Reading a heavy-chain loop against a toxin's helices, round by round

The binder covers a mostly helical face of its target, a toxin of the RelE/ParE family from unclassified Caulobacter. The middle of this face is greasy, with valine, leucine and alanine side chains, and charged residues surround it: acids on some sides, arginines on others. The binder is an antibody Fv, a heavy and a light chain. Every structure here is modelled, and every change in binding is judged by how a structure prediction model rates the interface, not by experiment.

Target sequence: MSFTVSVSARAQTDVRRLDVQLSAHSPRAAARLGLLLENALDSLVEAPMRGRLVGRTAREINIPFGRSGYIIRYRVSGRRVIVTRIWHGLEDREP
Starting design, heavy and light chains: VH: EVQLLESGGGLVQPGGSLRLSCAASGFTIKYYHMAWVRQAPGKGLEWVSLLFRLFELGYYADSVKGRFTISRDNSKNTLFLQMNRLRVEDTAVYFCVRANRSDAFVFELWGRGTLVTVSS VL: DIQMTQSPSTLSASVGDRVTMTCRASQTVDDDLAWYQQKPGKAPKLLIYQASTLESGIPSRFSGSGSGTEFTLTISSLQPDDVATYYCQQSYDLVTFGLGTKVEIK

Predicted structure:
Amino acid sequence: MSFTVSVSARAQTDVRRLDVQLSAHSPRAAARLGLLLENALDSLVEAPMRGRLVGRTAREINIPFGRSGYIIRYRVSGRRVIVTRIWHGLEDREP
Amino acid sequence: EVQLLESGGGLVQPGGSLRLSCAASGFTIKYYHMAWVRQAPGKGLEWVSLLFRLFELGYYADSVKGRFTISRDNSKNTLFLQMNRLRVEDTAVYFCVRANRSDAFVFELWGRGTLVTVSS
Amino acid sequence: DIQMTQSPSTLSASVGDRVTMTCRASQTVDDDLAWYQQKPGKAPKLLIYQASTLESGIPSRFSGSGSGTEFTLTISSLQPDDVATYYCQQSYDLVTFGLGTKVEIK
Repeated sequence: MSFTVSVSARAQTDVRRLDVQLSAHSPRAAARLGLLLENALDSLVEAPMRGRLVGRTAREINIPFGRSGYIIRYRVSGRRVIVTRIWHGLEDREP
Repeated sequence: EVQLLESGGGLVQPGGSLRLSCAASGFTIKYYHMAWVRQAPGKGLEWVSLLFRLFELGYYADSVKGRFTISRDNSKNTLFLQMNRLRVEDTAVYFCVRANRSDAFVFELWGRGTLVTVSS
Repeated sequence: DIQMTQSPSTLSASVGDRVTMTCRASQTVDDDLAWYQQKPGKAPKLLIYQASTLESGIPSRFSGSGSGTEFTLTISSLQPDDVATYYCQQSYDLVTFGLGTKVEIK
């Protein structure tokens, strides 16, 4: 039985904000980032615990991109990986 | 059998709206990036929109941005294209497309298309 | 936008001929290039992606080559079933298709 991945409503809002920001400079880079983040989520199906524990249950992975990176925060509940937040690596992060 | 079946095309006046549907069978759309590509009569192919499989993040050609919205309903295994403020130049056959899982811009499976005619 | 220029616009050849058509990008698209076949009244079908990778189920007489700005689709021995219009498509910066090369049997 394999893990599943889902994206929370808040993380969907996060990714839209990041996409709008990057698209203003480069629509190509924004589309490439979106695909890179999608493929990174697939990797969590294979290794859901590989992210660094950053609280009681929250985990994070860093995704390199260009000169900066992005952070995906997620939790594992049963056999479900739930993406809760996504940030640009240089921005202030809130729970 | 793996296939995509578009519906909802028809004749509409400029300024009007249409919603296209694309029913997928033989596979589950939530696992795939999906797209729309159109072809005006006697003309070539034009990409319209793309929707990522996990993110509700839609991309649009400049010619339709702000007027068209791509969406899906995974429980109905169906992709949608909401088309508002239609123009004569939007007249085309609209193809529903399944993109490659690892490369969202490689279009591996195409429906048979549905004709949208925008005419006064 | 990246413009894709296909040549020739129409190509006539005999059954068994080697057929070559080209696709030029207005700037580099690396190997983010796909080829599609469209027969009259039908939907397009993916032939080749990543410039040279043959899609599953496509006959081996089709091959693609090139990188950067210049790409070639080759049919090693033209068959009657190959009468179609062929489109190239870049995916380096969103998506742009060429205008197509129509292949006919003389």

Numbering runs straight along each chain as shown. The second heavy loop, CDR-H2, supplies most of the starting contacts. Heavy F55 sits among target V7, V15, L37, L41 and I86, while heavy R53 faces the acids E38 and D42. Each round tests a replacement on the running best, which is at first the starting design.

1. What does Y59R do in the heavy chain? Y59, in CDR-H2, hydrogen-bonds to target D19 and to the backbone of A30, and also rests against D19 and A31.
Prediction: the replacement comes out behind, and the running best stays. R59 forms a salt bridge with D19 and keeps its bond to the A30 backbone and its contact with A31. Even so, heavy R101 loses its salt bridge with D42 and heavy F105 its contact with A31. The new charge pair probably doesn't make up for the lost aromatic ring and these neighbouring contacts.

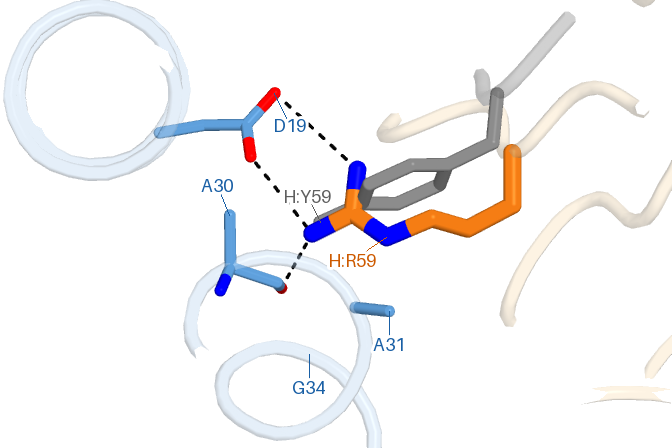
Heavy Y59R, with the old side chain in gray, the new one in orange and target D19, A30, A31 and G34 in blue. Only one of the repeated predictions is pictured each time, with dashes for its possible hydrogen bonds; the text goes by what most predictions agree on, which may be fewer bonds.

2. Can the heavy-chain ring at 55 carry a hydroxyl, as in F55Y? F55, in CDR-H2, touches target V7, V15, L37, E38, L41 and I86, and its backbone hydrogen-bonds to E38.
Prediction: Y55 is expected to be a much weaker binder, so the running best is unchanged. It touches only V15, G34 and E38, and heavy Y59 loses its contacts with D19. A polar hydroxyl is likely a poor match for so greasy a site.

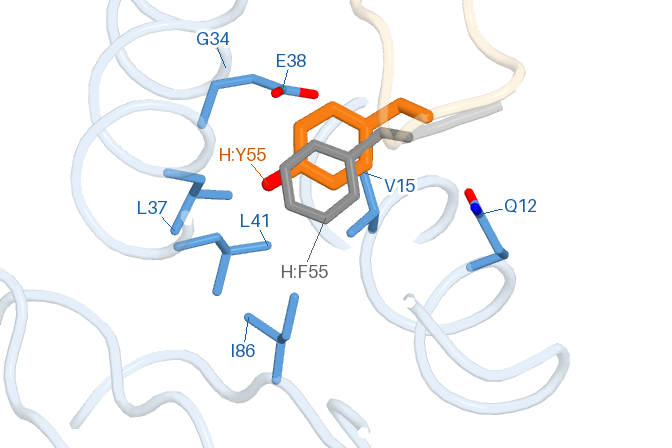
Heavy F55Y beside target Q12, V15, G34, L37, E38, L41 and I86.

3. What if the same side chain is cut back to a methyl group, F55A in the heavy chain? The starting F55, with its wide greasy contact, is again the residue replaced.
Prediction: binding is predicted to weaken greatly, and the running best holds. The model doesn't settle on a reliable placement for A55, so its contacts can't be read. Alanine is probably too small to fill the space.

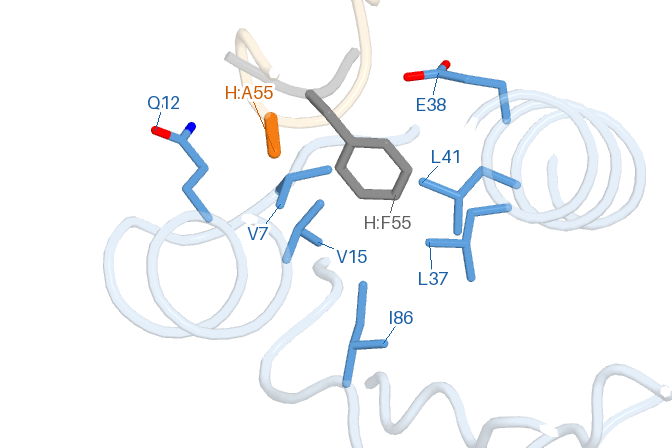
Heavy F55A beside target V7, Q12, V15, L37, E38, L41 and I86.

4. Is there use for a large ring at heavy 104, in CDR-H3? The replacement is A104W, and A104 makes only marginal contact with target L35.
Prediction: W104 comes out behind, and the running best remains. The tryptophan does reach target A31 and L35, but neighbouring heavy F105 loses its contact with A31. The likely reason is bulk: the new ring seems to displace a contact as it makes its own.

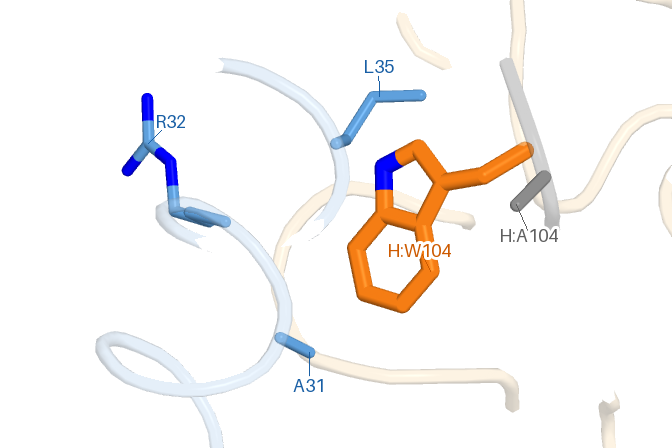
Heavy A104W beside target A31, R32 and L35.

5. How do two heavy-chain replacements, L54K and R101Y, fare together? L54, in CDR-H2, touches target E38 and L41, and its backbone hydrogen-bonds to Q12 and E38. R101, in CDR-H3, forms a salt bridge with D42.
Prediction: the pair is expected to bind about as well as the running best, which is kept. K54 keeps the earlier contacts and adds V5 and a salt bridge with D42, while Y101 hydrogen-bonds to D42. One charge pair with D42 may simply stand in for the other, though the round can't separate the two edits.

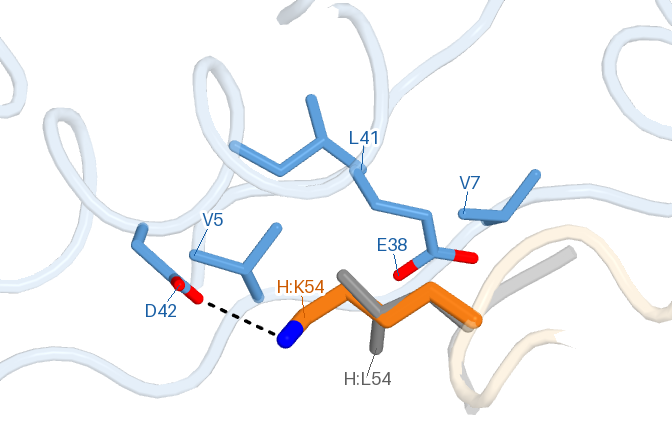
Heavy L54K beside target V5, V7, E38, L41 and D42.

6. Does heavy position 57, in CDR-H2, need a greasy side chain? The replacement is L57S, and L57 lies against target V15, R16 and D19.
Prediction: S57 is predicted to weaken binding severely, and it isn't carried forward. No dependable placement emerges for the serine. Being small and polar, it probably can't replace leucine's contact with V15 and its neighbours.

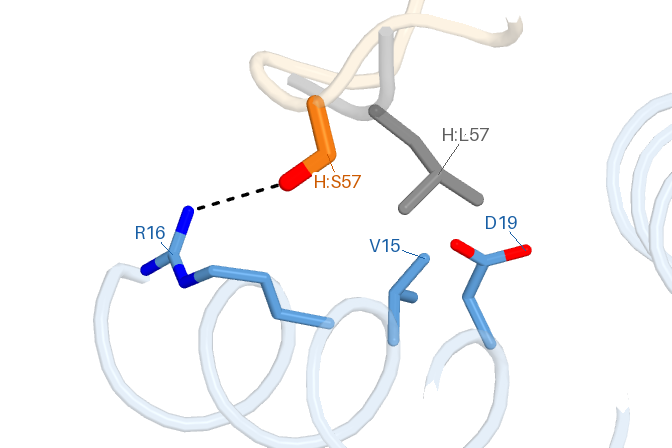
Heavy L57S beside target V15, R16 and D19.

7. Would a polar but uncharged side chain suit heavy 54? The replacement is L54Q, made alone. L54 touches target E38 and L41, with backbone hydrogen bonds to Q12 and E38.
Prediction: there is next to no change, and the running best stays in place. Q54 keeps all of those contacts and adds a side-chain hydrogen bond to E38. The steady backbone bonds may explain why the side chain matters little here.

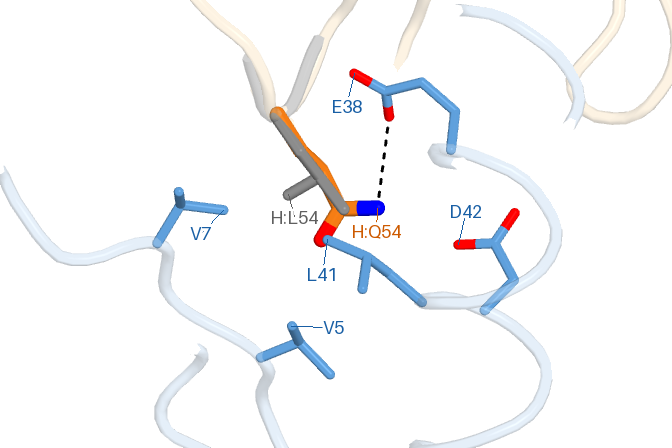
Heavy L54Q beside target V5, V7, E38, L41 and D42.

8. What follows when heavy Y59E is joined by light Y92T? Heavy Y59 bonds to target D19 and the A30 backbone and touches A31. Light Y92, in CDR-L3, contacts R28 and hydrogen-bonds to it through its backbone.
Prediction: the double replacement is expected to be a weaker binder, and the running best survives. E59 still touches A31 but now sits near D19, an acid beside an acid, and T92 has lost R28. Repulsion at D19 likely contributes, but the two edits can't be told apart.

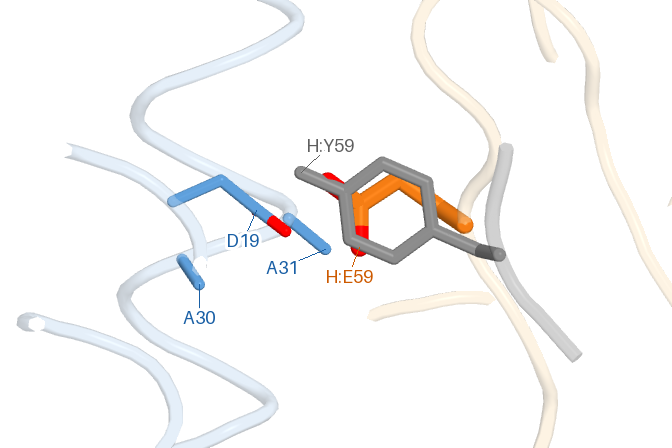
Heavy Y59E beside target D19, A30 and A31.

9. Can a residue away from the target matter? The replacement is heavy T28N, in CDR-H1, where T28 has no steady contact with the target.
Prediction: N28 comes out ahead and becomes the running best. It makes no steady contact with the target either, so the contacts don't explain the gain.

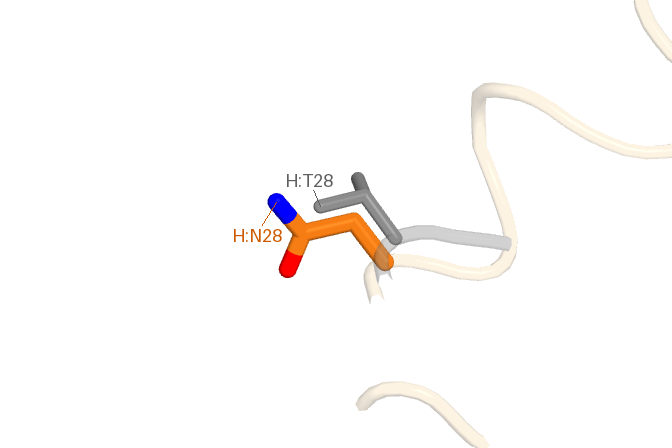
Heavy T28N, with no target residue close enough to be drawn.

10. Could a flexible side chain replace the ring at heavy 52, in CDR-H2? The replacement is F52M, and F52 touches target G34, L35 and E38.
Prediction: M52 is predicted to weaken binding, so the design with N28 remains the running best. Methionine still reaches G34 and L35 but not E38. Heavy H33 also loses E38, and heavy E56 loses Q12. This thinner contact may account for the drop.

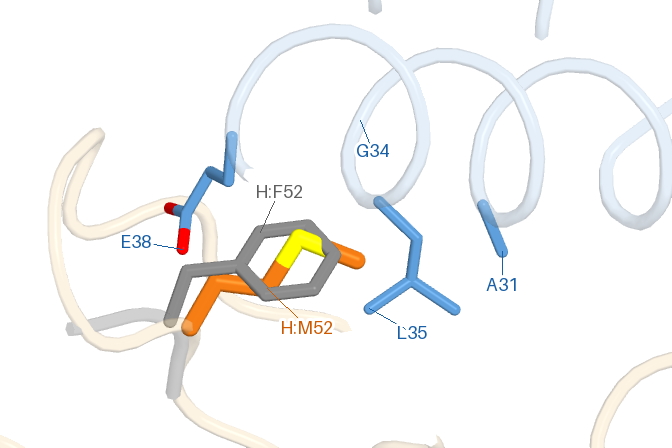
Heavy F52M beside target A31, G34, L35 and E38.

11. Does heavy F55Y fare differently now that N28 is in place? F55 has the same broad contact as before, from target V7 to I86, and the same backbone bond to E38.
Prediction: Y55 again falls far behind, and the running best is kept. This time it touches only V15 and L37, and the backbone bond to E38 is gone. The hydroxyl's poor fit with greasy surroundings remains the likeliest reason.

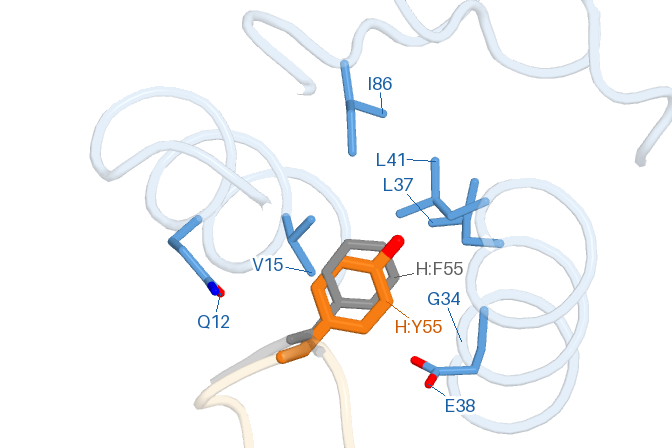
Heavy F55Y, tried with N28 present, beside target Q12, V15, G34, L37, E38, L41 and I86.

12. What do heavy L54T and light S91D do together? Heavy L54 touches target E38 and L41 and makes its two backbone bonds. Light S91, in CDR-L3, only grazes R32.
Prediction: the pair is expected to match the running best, without replacing it. T54 keeps L41 and both backbone bonds, and its side chain hydrogen-bonds to E38. D91 has no steady contact. The kept backbone bonds may again be what counts at 54.

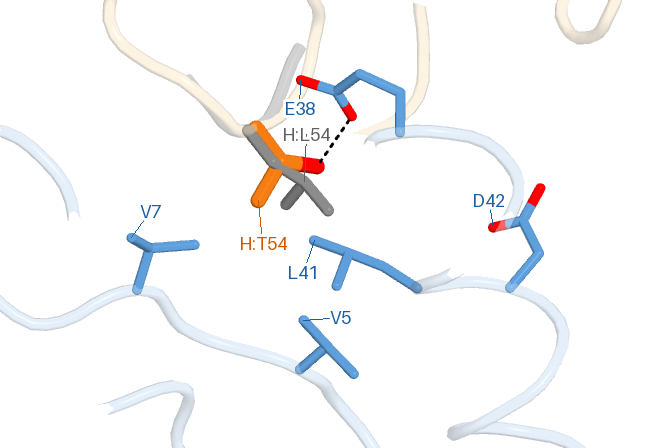
Heavy L54T beside target V5, V7, E38, L41 and D42.

13. And heavy Y59S with light Y92L? Heavy Y59 hydrogen-bonds to target D19 and touches A31, while light Y92 contacts and hydrogen-bonds to R28.
Prediction: the double replacement comes out behind, leaving the running best as it was. S59 bonds to the A31 backbone but loses D19, and L92 has no steady contact. Light D93 gains a salt bridge with R28, which evidently isn't enough. Serine's small size probably costs contact, though the blame can't be divided.

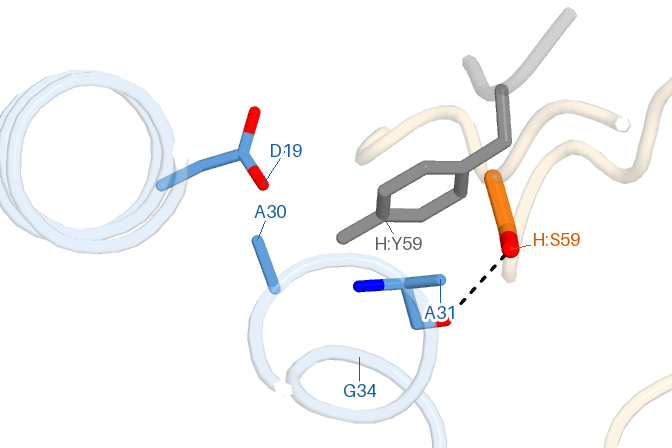
Heavy Y59S beside target D19, A30, A31 and G34.

14. Is a smaller, more polar ring workable at heavy 55? The replacement is F55H, in place of the phenylalanine among target V7, V15, L37, E38, L41 and I86.
Prediction: H55 is expected to be a weaker binder, and the running best stands. The whole pose shifts. H55 touches G34, L37, E38 and L41 and bonds to the G34 backbone, but loses V7, V15 and I86. Histidine's polarity likely suits this greasy site poorly.

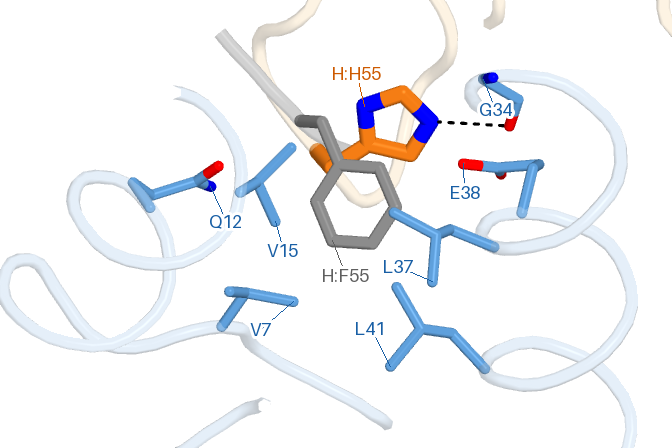
Heavy F55H beside target V7, Q12, V15, G34, L37, E38 and L41.

15. Does it matter which positive side chain sits at heavy 53, in CDR-H2? The replacement is R53K, and in the running best R53 forms a salt bridge with target D42.
Prediction: K53 is predicted to strengthen binding and joins N28 in the running best. It forms salt bridges with both E38 and D42, and heavy H33 gains contact with L35. Pairing with a second acid may help, though both side chains carry the same charge.

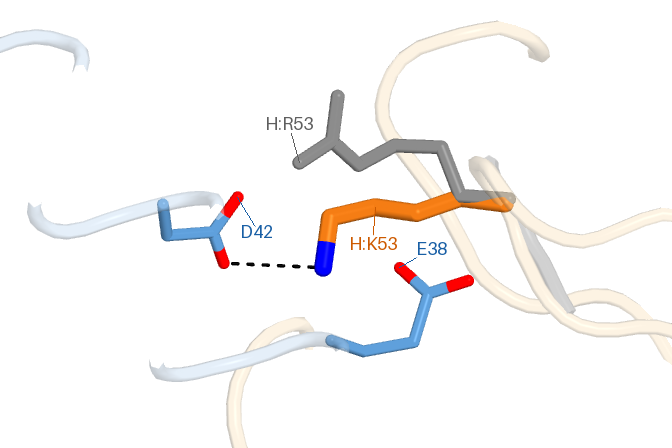
Heavy R53K beside target E38 and D42.

16. What if two heavy-chain rings give way to leucine at once, F52L and F55L? F52 touches target G34, L35 and E38. F55 covers V7, V15, L37, E38, L41 and I86.
Prediction: the pair comes out ahead and is the new running best. L52 keeps only E38, while L55 keeps V15, L37, E38, L41 and its backbone bond to E38. Light D93 also gains a salt bridge with R28. Leucine is smaller but still greasy, which may suit the site at 55; the gain can't be assigned to either edit.

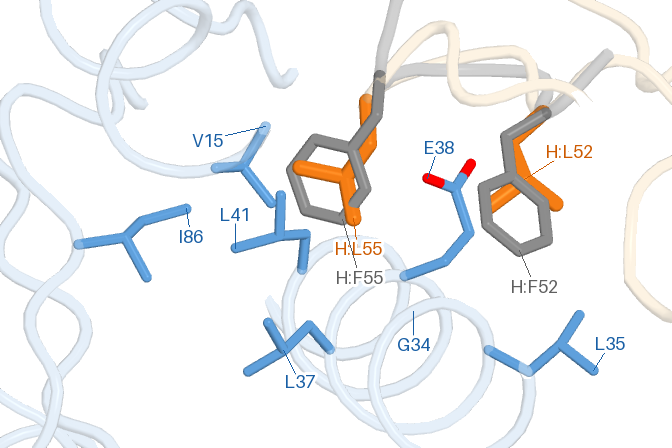
Heavy F52L and F55L beside target V15, G34, L35, L37, E38, L41 and I86.

The best design overall is the one from round 16, with heavy N28, L52, K53 and L55. It is predicted to bind far better than the start.

Final design, heavy and light chains: VH: EVQLLESGGGLVQPGGSLRLSCAASGFNIKYYHMAWVRQAPGKGLEWVSLLLKLLELGYYADSVKGRFTISRDNSKNTLFLQMNRLRVEDTAVYFCVRANRSDAFVFELWGRGTLVTVSS VL: DIQMTQSPSTLSASVGDRVTMTCRASQTVDDDLAWYQQKPGKAPKLLIYQASTLESGIPSRFSGSGSGTEFTLTISSLQPDDVATYYCQQSYDLVTFGLGTKVEIK

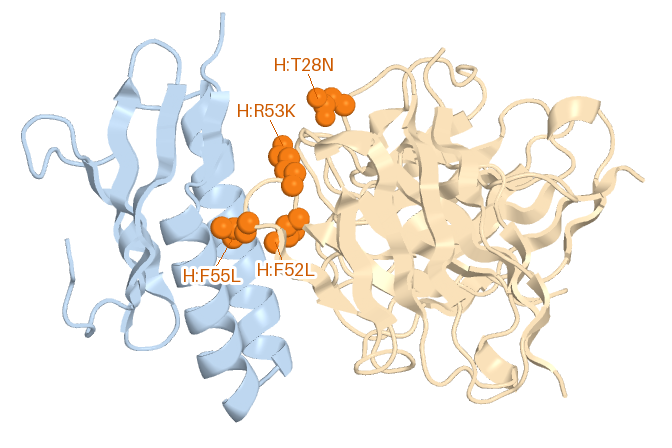
The whole final complex, target in pale blue and binder in pale orange, with the side chains that differ from the start as orange spheres.

What does this target want from a binder? The predictions favor a CDR-H2 that is greasy where it meets the helices and positive where it meets the acids. Heavy 55 carries much of the interface and wants a sizeable, fully greasy side chain near target V15, L37 and L41. Phenylalanine serves, and leucine does well alongside F52L, while tyrosine, histidine and alanine all fall behind. Heavy 57 favors leucine over serine. Heavy 53 wants a positive charge facing E38 and D42, with lysine ahead of arginine.

Heavy 59 is best left as tyrosine: arginine loses ground alone, as do glutamate and serine in pairs with light-chain edits, so light 92 remains unresolved. At heavy 52, methionine is disfavored, and leucine is tested only together with F55L. Heavy 54 tolerates lysine, glutamine and threonine, its backbone bonds to Q12 and E38 intact each time. Tryptophan at heavy 104 is best avoided. Asparagine at heavy 28 helps for reasons the contacts don't show. All of this remains a forecast until binding is measured.